User: How does an antibody hold a surface where a few hydrophobic side chains lie among charged and polar groups, many on loops? Covering those groups takes away their water, so they need new partners. My target is a Rad60/SUMO-like domain-containing protein from Brassiceae.

Target: MMRSKRCRAPQEKITLKVTNLEDEGKDVYEIGVHVHLERLMLDYCQRRNLDYTTLSFIFNGTFIRPLQTPAQLMMENDDIIDTVMDQGSAGTNEGTA

Starting Fv: VH: QVQLQESGPGLVKPSETLSLTCTVSGFSISGNYWHWVRQAPGKGLEWLGVIDGDGDTHYNTPFTSRLTISVDTSKNQFSLKLSSVTAADTAVYYCARDGTGAFDHWGQGTLVTVSS VL: EIVLTQSPDFQSVTPKEKVTITCRASQSAKRELHWYQQKPDQSPKLLIKHISTLESGIPSRFSGSGSGTDFTLTINSLEAEDAATYYCQQNLMTPFTFGQGTKLEIK

Computed backbone of the complex, before any changes:
Amino acid sequence: MMRSKRCRAPQEKITLKVTNLEDEGKDVYEIGVHVHLERLMLDYCQRRNLDYTTLSFIFNGTFIRPLQTPAQLMMENDDIIDTVMDQGSAGTNEGTA
Amino acid sequence: QVQLQESGPGLVKPSETLSLTCTVSGFSISGNYWHWVRQAPGKGLEWLGVIDGDGDTHYNTPFTSRLTISVDTSKNQFSLKLSSVTAADTAVYYCARDGTGAFDHWGQGTLVTVSS
Amino acid sequence: EIVLTQSPDFQSVTPKEKVTITCRASQSAKRELHWYQQKPDQSPKLLIKHISTLESGIPSRFSGSGSGTDFTLTINSLEAEDAATYYCQQNLMTPFTFGQGTKLEIK
């Protein structure tokens, strides 16, 4: 299989911490800066036996979308991702930010 | 003013590679997500995969071994190659832009027929 | 994978009537549920994003509602030009998926 014509440099990795509100601890992840954050979010849910569809992940006050990468969000080593149970505010007129 | 236009051969022989290009005008390809979606005749929409301006991709599971999506920022284009095609790959192929999570701009679509 | 199941598959409706199309997700899609309109031989067109946000240029007779796994597209006072196939779509979780479509015809 031919790869895209654009060559990638080896991925830089950073350490991210996911806050666990129940125990106030943090789960630590090492992730490449161009890796889709869906991988981290699904792994967190699997390790914690949580339903991915019931949680939201927040960085700097904004929900993380599955295809976003640490580089796109300008994340740095030891940055913190918060988790919240998704209560859902369906039908709001507020657009996405 | 953003416009997407698919181009490529309309007929492909079985076992060969389907190759399409989406030309984007009125907007820079950087900073957005660019998707390929297809629709077999009389059927629904099927998501194939996505690329961003940095060349990072994600492919739908059935296509991971056959699909390559690439971007050429100098031409403001992104492309699809699907190898080892069969009649099941006959479809209208759409390119689409994802700026805010929804597909807010679509190309006109191009029919690709896989036939001997 | 989140499977989206639309209902009905097909509906024949009278102009000026209210039309309701449902989309049920096999798992919660949260707010990442969108609706598209596709007229014959045309590309899909975004109608509603994030459950209820009307895309610019879409008539106000279209609205969306729902939460979690159950979502609804409503067309108040149907116009003849609304004859089309309608799709829901989720982008909460890869692979991104579409419903199978709901075709509306005008009586």
């Amino acid at each position: 299989m031919m790869r895209s014509k654009r060559c990638r440099a080896p991925q830089e990795k950073i350490t991210l911490k996911v806050t666990n509100l129940e125990d106030e601890g943090k789960d630590v992840y090492e992730i490449g800066v161009h890796v889709h954050l869906e991988r981290l979010m699904l792994d967190y849910c699997q390790r914690r036996n949580l339903d991915y569809t019931t949680l939201s992940f927040i960085f700097n006050g904004t929900f993380i979308r599955p295809l976003q990468t640490p580089a796109q969000l300008m994340m740095e080593n030891d940055d913190i991702i918060d988790t919240v149970m998704d209560q859902g505010s369906a039908g709001t007129n507020e657009g996405t930010a | 003013q953003v416009q997407l236009q698919e181009s490529g051969p309309g007929l492909v022989k079985p076992s060969e590679t389907l190759s399409l290009t989406c030309t984007v005008s009125g907007f820079s390809i950087s900073g957005n997500y660019w998707h390929w979606v297809r629709q077999a005749p009389g059927k629904g929409l099927e998501w194939l995969g996505v690329i961003d301006g940095d060349g990072d991709t994600h492919y739908n599971t059935p296509f991971t071994s056959r699909l390559t999506i690439s971007v050429d920022t100098s031409k403001n284009q992104f492309s699809l190659k699907l190898s080892s095609v069969t009649a099941a790959d006959t479809a209208v192929y759409y390119c689409a832009r994802d700026g805010t999570g929804a597909f807010d701009h679509w190309g006109q679509g191009t029919l690709v027929t896989v036939s001997s | 994978e989140i499977v989206l199941t639309q209902s009905p598959d097909f509906q024949s409706v009278t102009p000026k009537e209210k039309v309701t199309i449902t989309c049920r997700a096999s798992q919660s899609a949260k707010r990442e549920l969108h609706w598209y309109q596709q007229k014959p031989d045309q590309s899909p067109k975004l109608l509603i994003k994030h459950i209820s946000t009307l895309e610019s240029g879409i008539p106000s007779r279209f609205s969306g509602s729902g939460s979690g796994t159950d979502f609804t597209l409503t067309i108040n006072s149907l116009e003849a030009e609304d004859a089309a196939t309608y799709y829901c779509q989720q982008n909460l979780m890869t692979p991104f998926t579409f419903g199978q479509g709901t075709k509306l015809e005008i009586k």

Advisor: All structures here are computed, so every effect on binding is a prediction, not a measurement. H: and L: mark the binder's heavy and light chains, each numbered sequentially, and target residues have no prefix. Each variant is compared with the baseline, the best design so far.

User: L:K30 in CDR-L1 hydrogen-bonds to the Y52 and L55 backbones and lies against T53 and D86, while L:N91 in CDR-L3 grazes P66. Should I expect L:K30R/L:N91D to boost binding?

Advisor: Yes, a boost is predicted, and this becomes the baseline. L:R30 keeps the L55 bond and D86 contact and now bonds to S56, while L:D91 still only grazes P66. Arginine's broad donor group may suit this polar patch, though neither replacement is isolated.

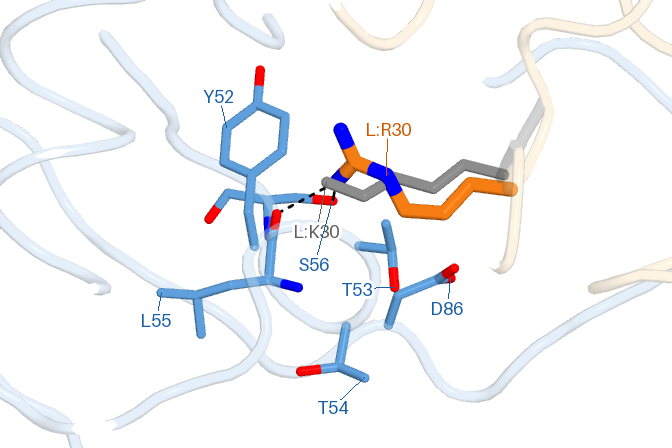
L:K30R beside Y52, T53, L55, S56 and D86, with the old side chain gray, the new one orange and target residues blue. These views use one predicted model apiece and draw its polar contacts as dashes; the description keeps to bonds found in a majority of the models.

User: L:T94 in CDR-L3 rests against E38 and hydrogen-bonds to it through backbone and side chain. Would you expect L:T94K to destabilise the complex?

Advisor: Yes, severe destabilisation is expected. No reliable pose emerges. Despite its complementary charge, lysine is probably too long to reproduce threonine's close fit.

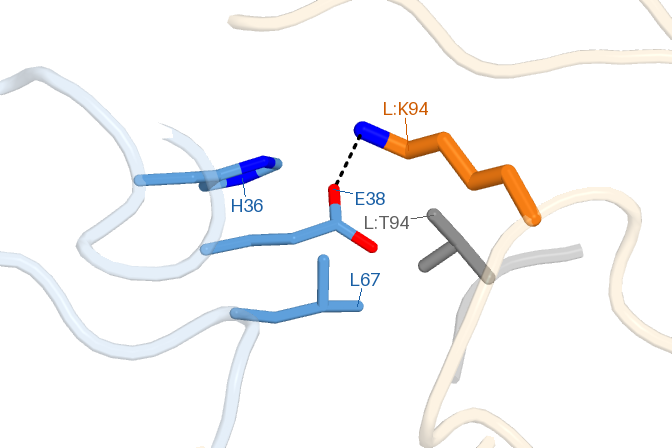
L:T94K with H36, E38 and L67.

User: H:T100 in CDR-H3 only brushes R65. Does the H:T100Y variant outperform the baseline?

Advisor: No, it is predicted to underperform. H:Y100 gains a backbone hydrogen bond to R65, so the contacts do not explain the decline.

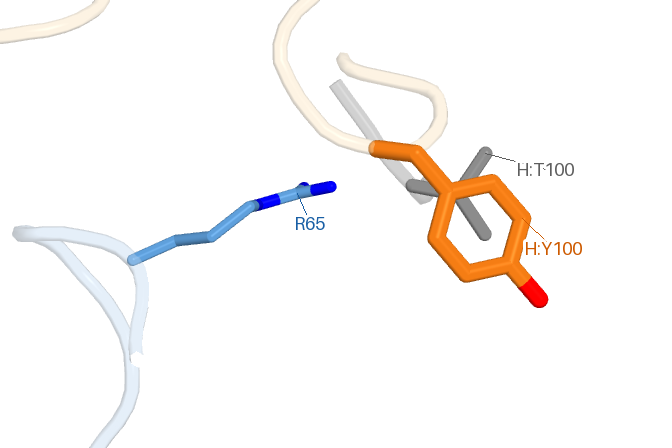
H:T100Y near R65, with the old binder laid onto the new pose.

User: L:M93 in CDR-L3 lies against Y52. In what direction, if any, would L:M93G move binding?

Advisor: Sharply downward, by prediction. The binder has no dependable placement. Glycine removes the side chain covering the aromatic ring and may also loosen the loop carrying L:T94.

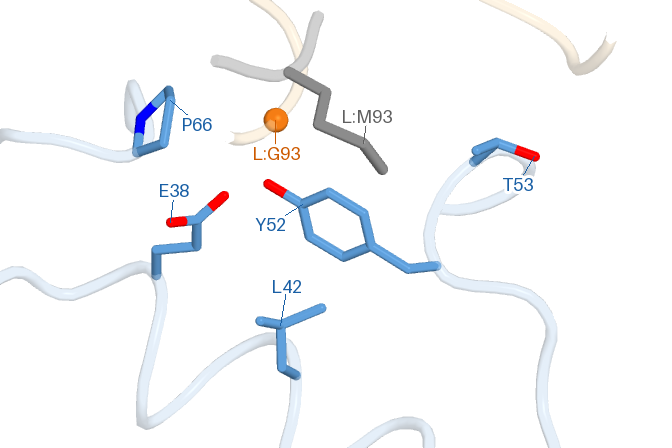
L:M93G amid E38, L42, Y52, T53 and P66.

User: L:I51 in CDR-L2 scarcely reaches G91, and L:T94 bonds to E38. Can you tell me whether L:I51L/L:T94H improves or worsens binding?

Advisor: It greatly worsens predicted binding, leaving the pose uncertain. A bulky ring disrupting the E38 contact is plausible, but L:I51L could contribute.

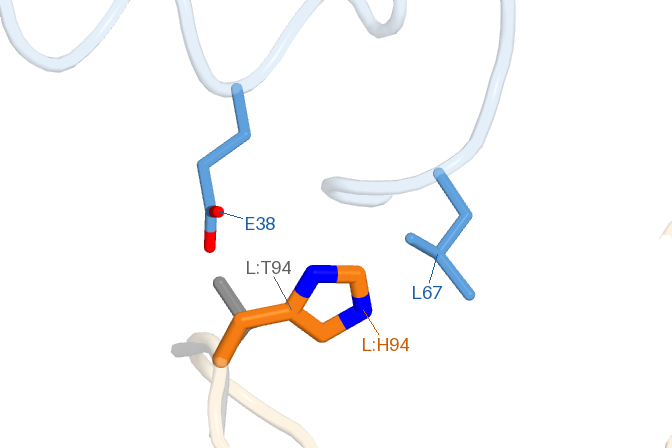
L:T94H near E38 and L67, with the variant laid onto the earlier design's pose.

User: H:Y33 in CDR-H1 presses on L67 and hydrogen-bonds to its backbone and to Q72. Before I put H:Y33Q on the order sheet, does it hurt binding?

Advisor: Yes, modelled binding suffers badly, and there is no trustworthy pose. Glutamine can form hydrogen bonds but presumably lacks the ring's reach and packing surface.

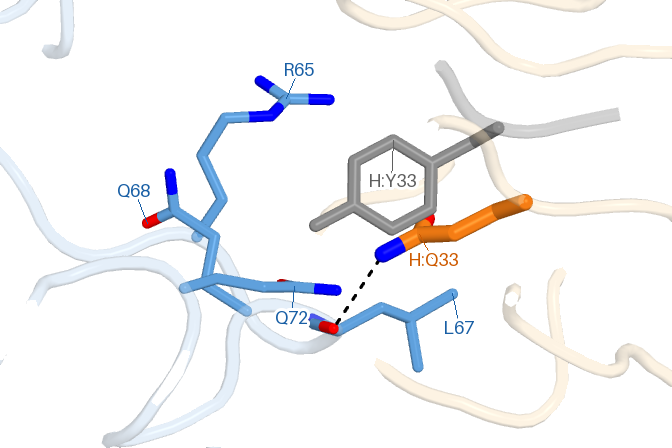
H:Y33Q with R65, L67, Q68 and Q72.

User: L:S52 in CDR-L2 lightly touches T92. Should I expect a boost from L:S52G?

Advisor: No, expect about the same binding, so the baseline stays. Glycine makes no lasting target contact, suggesting that the original touch contributes little.

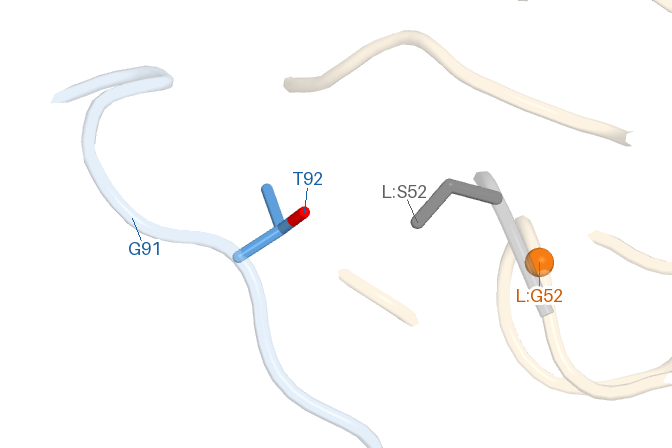
L:S52G beside G91 and T92.

User: H:G101 in CDR-H3 skims R65, as L:D91 does P66. Would you expect H:G101H/L:D91T to destabilise the complex?

Advisor: Yes, the complex is predicted to be less stable. H:H101 lies against R65 and hydrogen-bonds to it, while L:T91 still skims P66. These contacts do not account for the loss, and either replacement could be responsible.

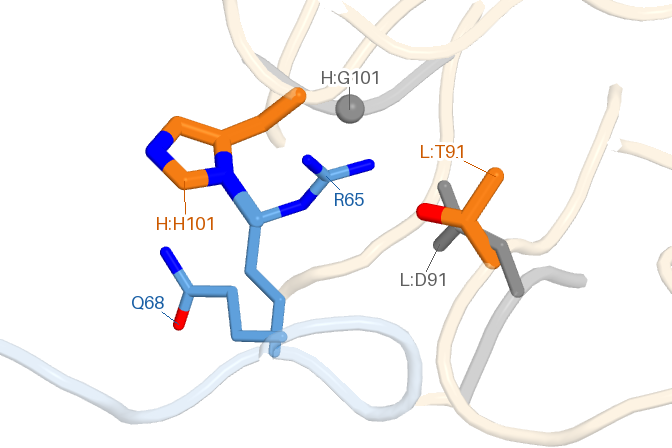
H:G101H/L:D91T with R65 and Q68.

User: In the current baseline, H:D56 in CDR-H2 makes only glancing contact with H34, H36 and T69. Does H:D56T outperform it?

Advisor: Yes, it outperforms in the prediction and becomes the baseline. H:T56 hydrogen-bonds to the H34 backbone and nestles against H36. Its hydroxyl and methyl probably suit a spot offering both a polar partner and a ring.

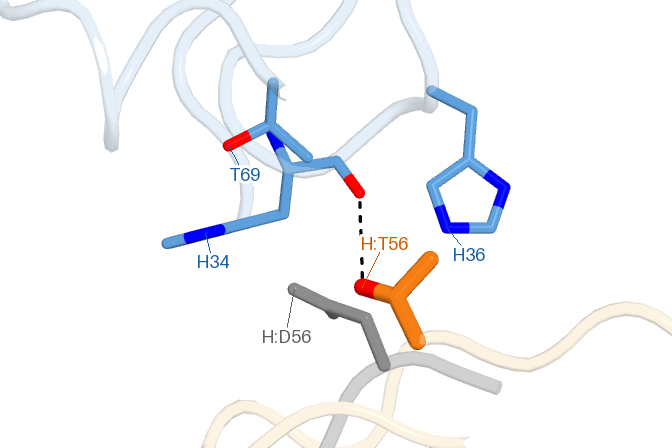
H:D56T among H34, H36 and T69.

User: H:Y33 still covers L67 and bonds to its backbone and Q72. Which way, if any, would H:Y33F move binding?

Advisor: Downward, as computed. The ring contacts L67, Q68 and Q72, and H:D98 gains a salt bridge with R65, but tyrosine's hydrogen bonds disappear. The hydroxyl therefore seems useful, while the milder loss than with glutamine suggests that the ring matters too.

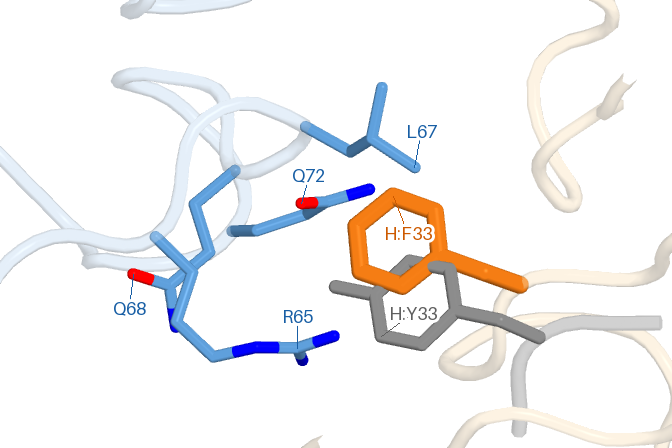
H:Y33F with R65, L67, Q68 and Q72.

User: L:F96 in CDR-L3 sits against L67. Does L:F96M improve or worsen binding?

Advisor: It worsens modelled binding. Methionine still meets L67, while H:D98 gains a salt bridge with R65 and L:R31 a contact with N93. A flexible chain may support the leucine less well than a rigid ring.

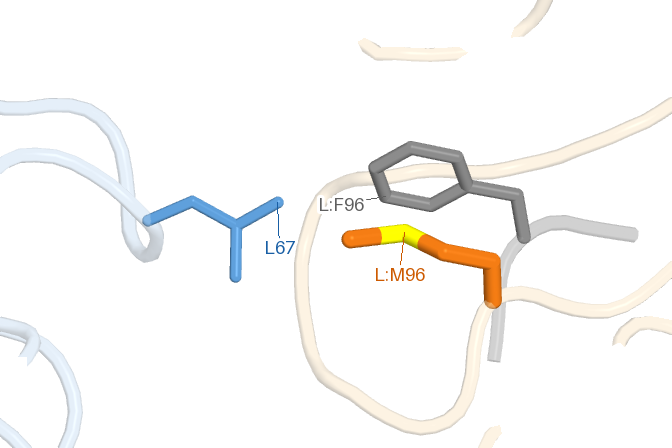
L:F96M beside L67.

User: H:G101 brushes R65, and L:T94 holds E38. Before I order H:G101N/L:T94S, does it hurt binding?

Advisor: Yes, predicted binding suffers heavily. No convincing pose is available to explain why, and this pair alone cannot show which replacement is responsible.

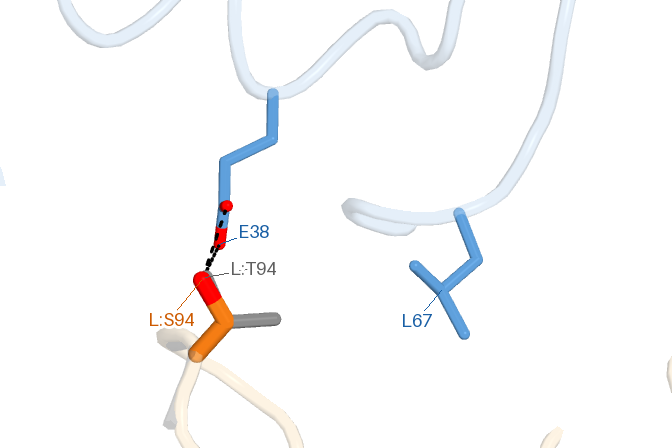
L:T94S with E38 and L67.

User: H:D52 in CDR-H2 hydrogen-bonds to Q72, and L:D91 grazes P66. Should I expect H:D52I/L:D91G to boost binding?

Advisor: No, expect a steep decline. The pose is unresolved. Isoleucine's side chain cannot bond to Q72, and glycine may slacken CDR-L3, so either or both could matter.

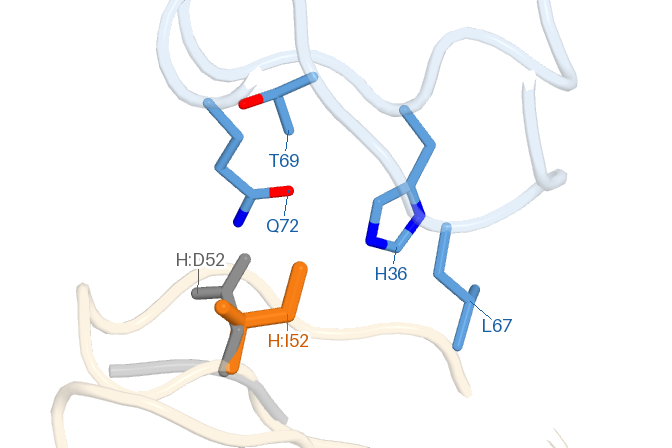
H:D52I near H36, L67, T69 and Q72, with the variant laid onto the earlier design's pose.

User: H:Y33 bonds to Q72 and the L67 backbone, and L:T94 both bonds to and rests on E38. Would H:Y33F/L:T94S destabilise the complex?

Advisor: Yes, strong destabilisation is predicted. The pose shifts, with H:F33 touching L67 and Q68 without hydrogen bonds, and L:S94 bonding to E38 without the packing. New contacts join H:H58 to H36, H:D98 to R65 and L:L92 to Y52, apparently without compensating. The loss exceeds that of H:Y33F alone, which implicates the serine too.

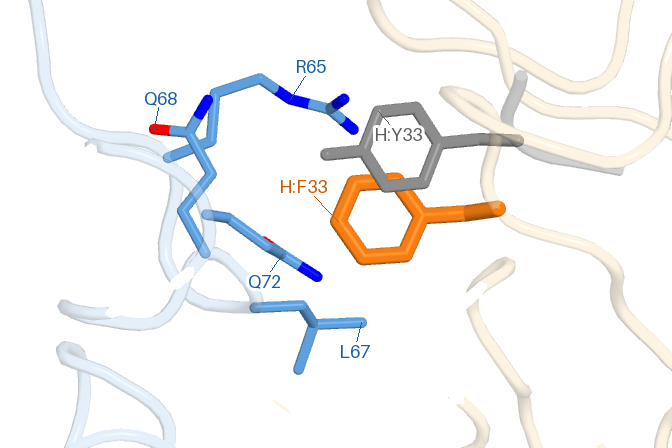
H:Y33F amid R65, L67, Q68 and Q72.

User: L:R30 bonds to S56 and the L55 backbone and leans on D86. Does the L:R30G variant outperform the baseline?

Advisor: No, it is expected to underperform by a wide margin. No clear pose forms, plausibly because glycine cannot reach the groups that arginine engages.

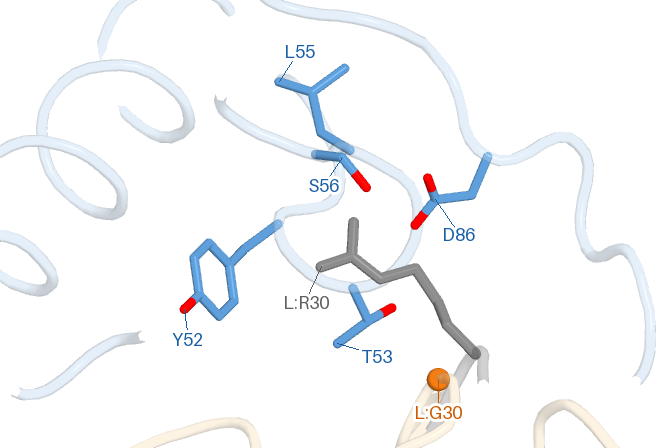
L:R30G with Y52, T53, L55, S56 and D86.

User: H:G99 in CDR-H3 hydrogen-bonds to R65 through its backbone. In what direction, if any, would H:G99K move binding?

Advisor: Strongly upward in the prediction, making this the baseline. H:K99 keeps the same backbone bond, and L:Q27 loses its contact with T53, so the contacts do not explain the gain. Replacing glycine might steady the loop, but that is conjecture.

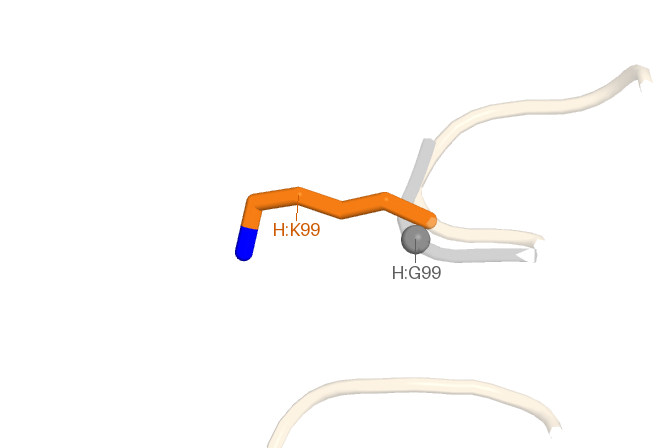
H:G99K, with no target residue close enough to be drawn.

User: H:H58 in CDR-H2 skims H36 and E38, and L:D91 skims P66. Can you tell me whether H:H58L/L:D91V improves or worsens binding?

Advisor: Neither; the prediction looks neutral, and the baseline stays. H:L58 brushes H36 and L67, L:V91 brushes P66, and H:Y33 regains a bond to the L67 backbone. Both replaced positions seem peripheral, though opposing effects could cancel.

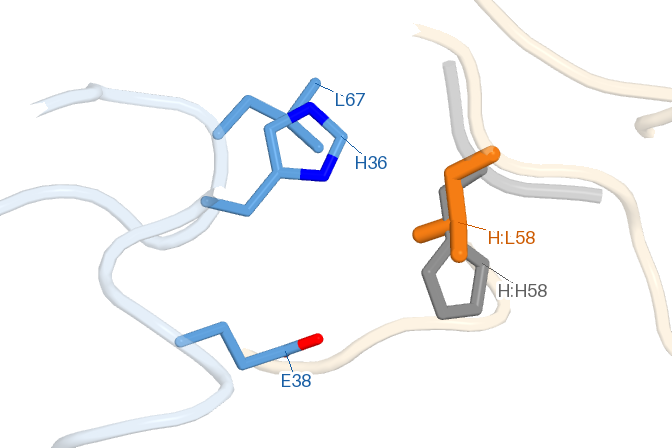
H:H58L near H36, E38 and L67.

User: L:T94 still fits against E38 and hydrogen-bonds to it. Before I put L:T94S alone on the order sheet, does it hurt binding?

Advisor: Yes, computed binding suffers greatly. Serine keeps the hydrogen bonds but loses the packing, while H:D98 gains a salt bridge with R65 and L:Q27 meets T53 again. Threonine's methyl probably fills space against E38 and helps orient the hydroxyl.

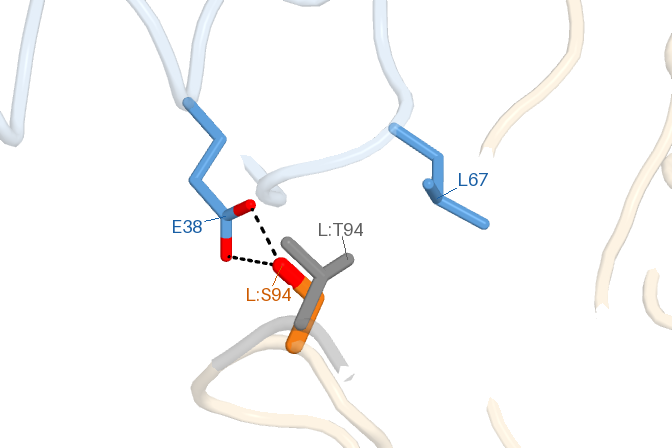
L:T94S beside E38 and L67.

User: Which design ranks highest overall?

Advisor: The one carrying H:D56T/H:G99K/L:K30R/L:N91D. It is predicted to bind far better than the start, with a confidently modelled interface.

Final Fv: VH: QVQLQESGPGLVKPSETLSLTCTVSGFSISGNYWHWVRQAPGKGLEWLGVIDGDGTTHYNTPFTSRLTISVDTSKNQFSLKLSSVTAADTAVYYCARDKTGAFDHWGQGTLVTVSS VL: EIVLTQSPDFQSVTPKEKVTITCRASQSARRELHWYQQKPDQSPKLLIKHISTLESGIPSRFSGSGSGTDFTLTINSLEAEDAATYYCQQDLMTPFTFGQGTKLEIK

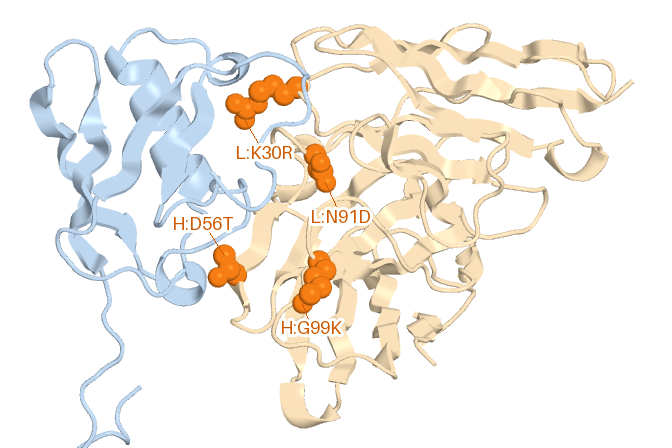
The whole final complex, with the target pale blue, the binder pale orange and side chains that differ from the start as orange spheres.

User: What does this target want from a binder?

Advisor: The predictions favor aromatic rings around L67, from H:Y33 and L:F96, with the tyrosine hydroxyl and H:D52 bonding to Q72. They favor threonine at L:94 against E38, the hydrophobic side chain of L:M93 on Y52, and a long donor, L:R30, reaching L55 and S56. Threonine suits H:56 beside H34 and H36, and lysine is strongly preferred to glycine at H:99, for unclear reasons.

They argue against glycine at L:30 or L:93, giving up either aromatic ring or the tyrosine hydroxyl, and replacing L:T94, even with serine. Extra contacts with R65 are no guarantee of better predicted binding. The site appears to reward side chains that combine close packing with well-placed hydrogen bonds.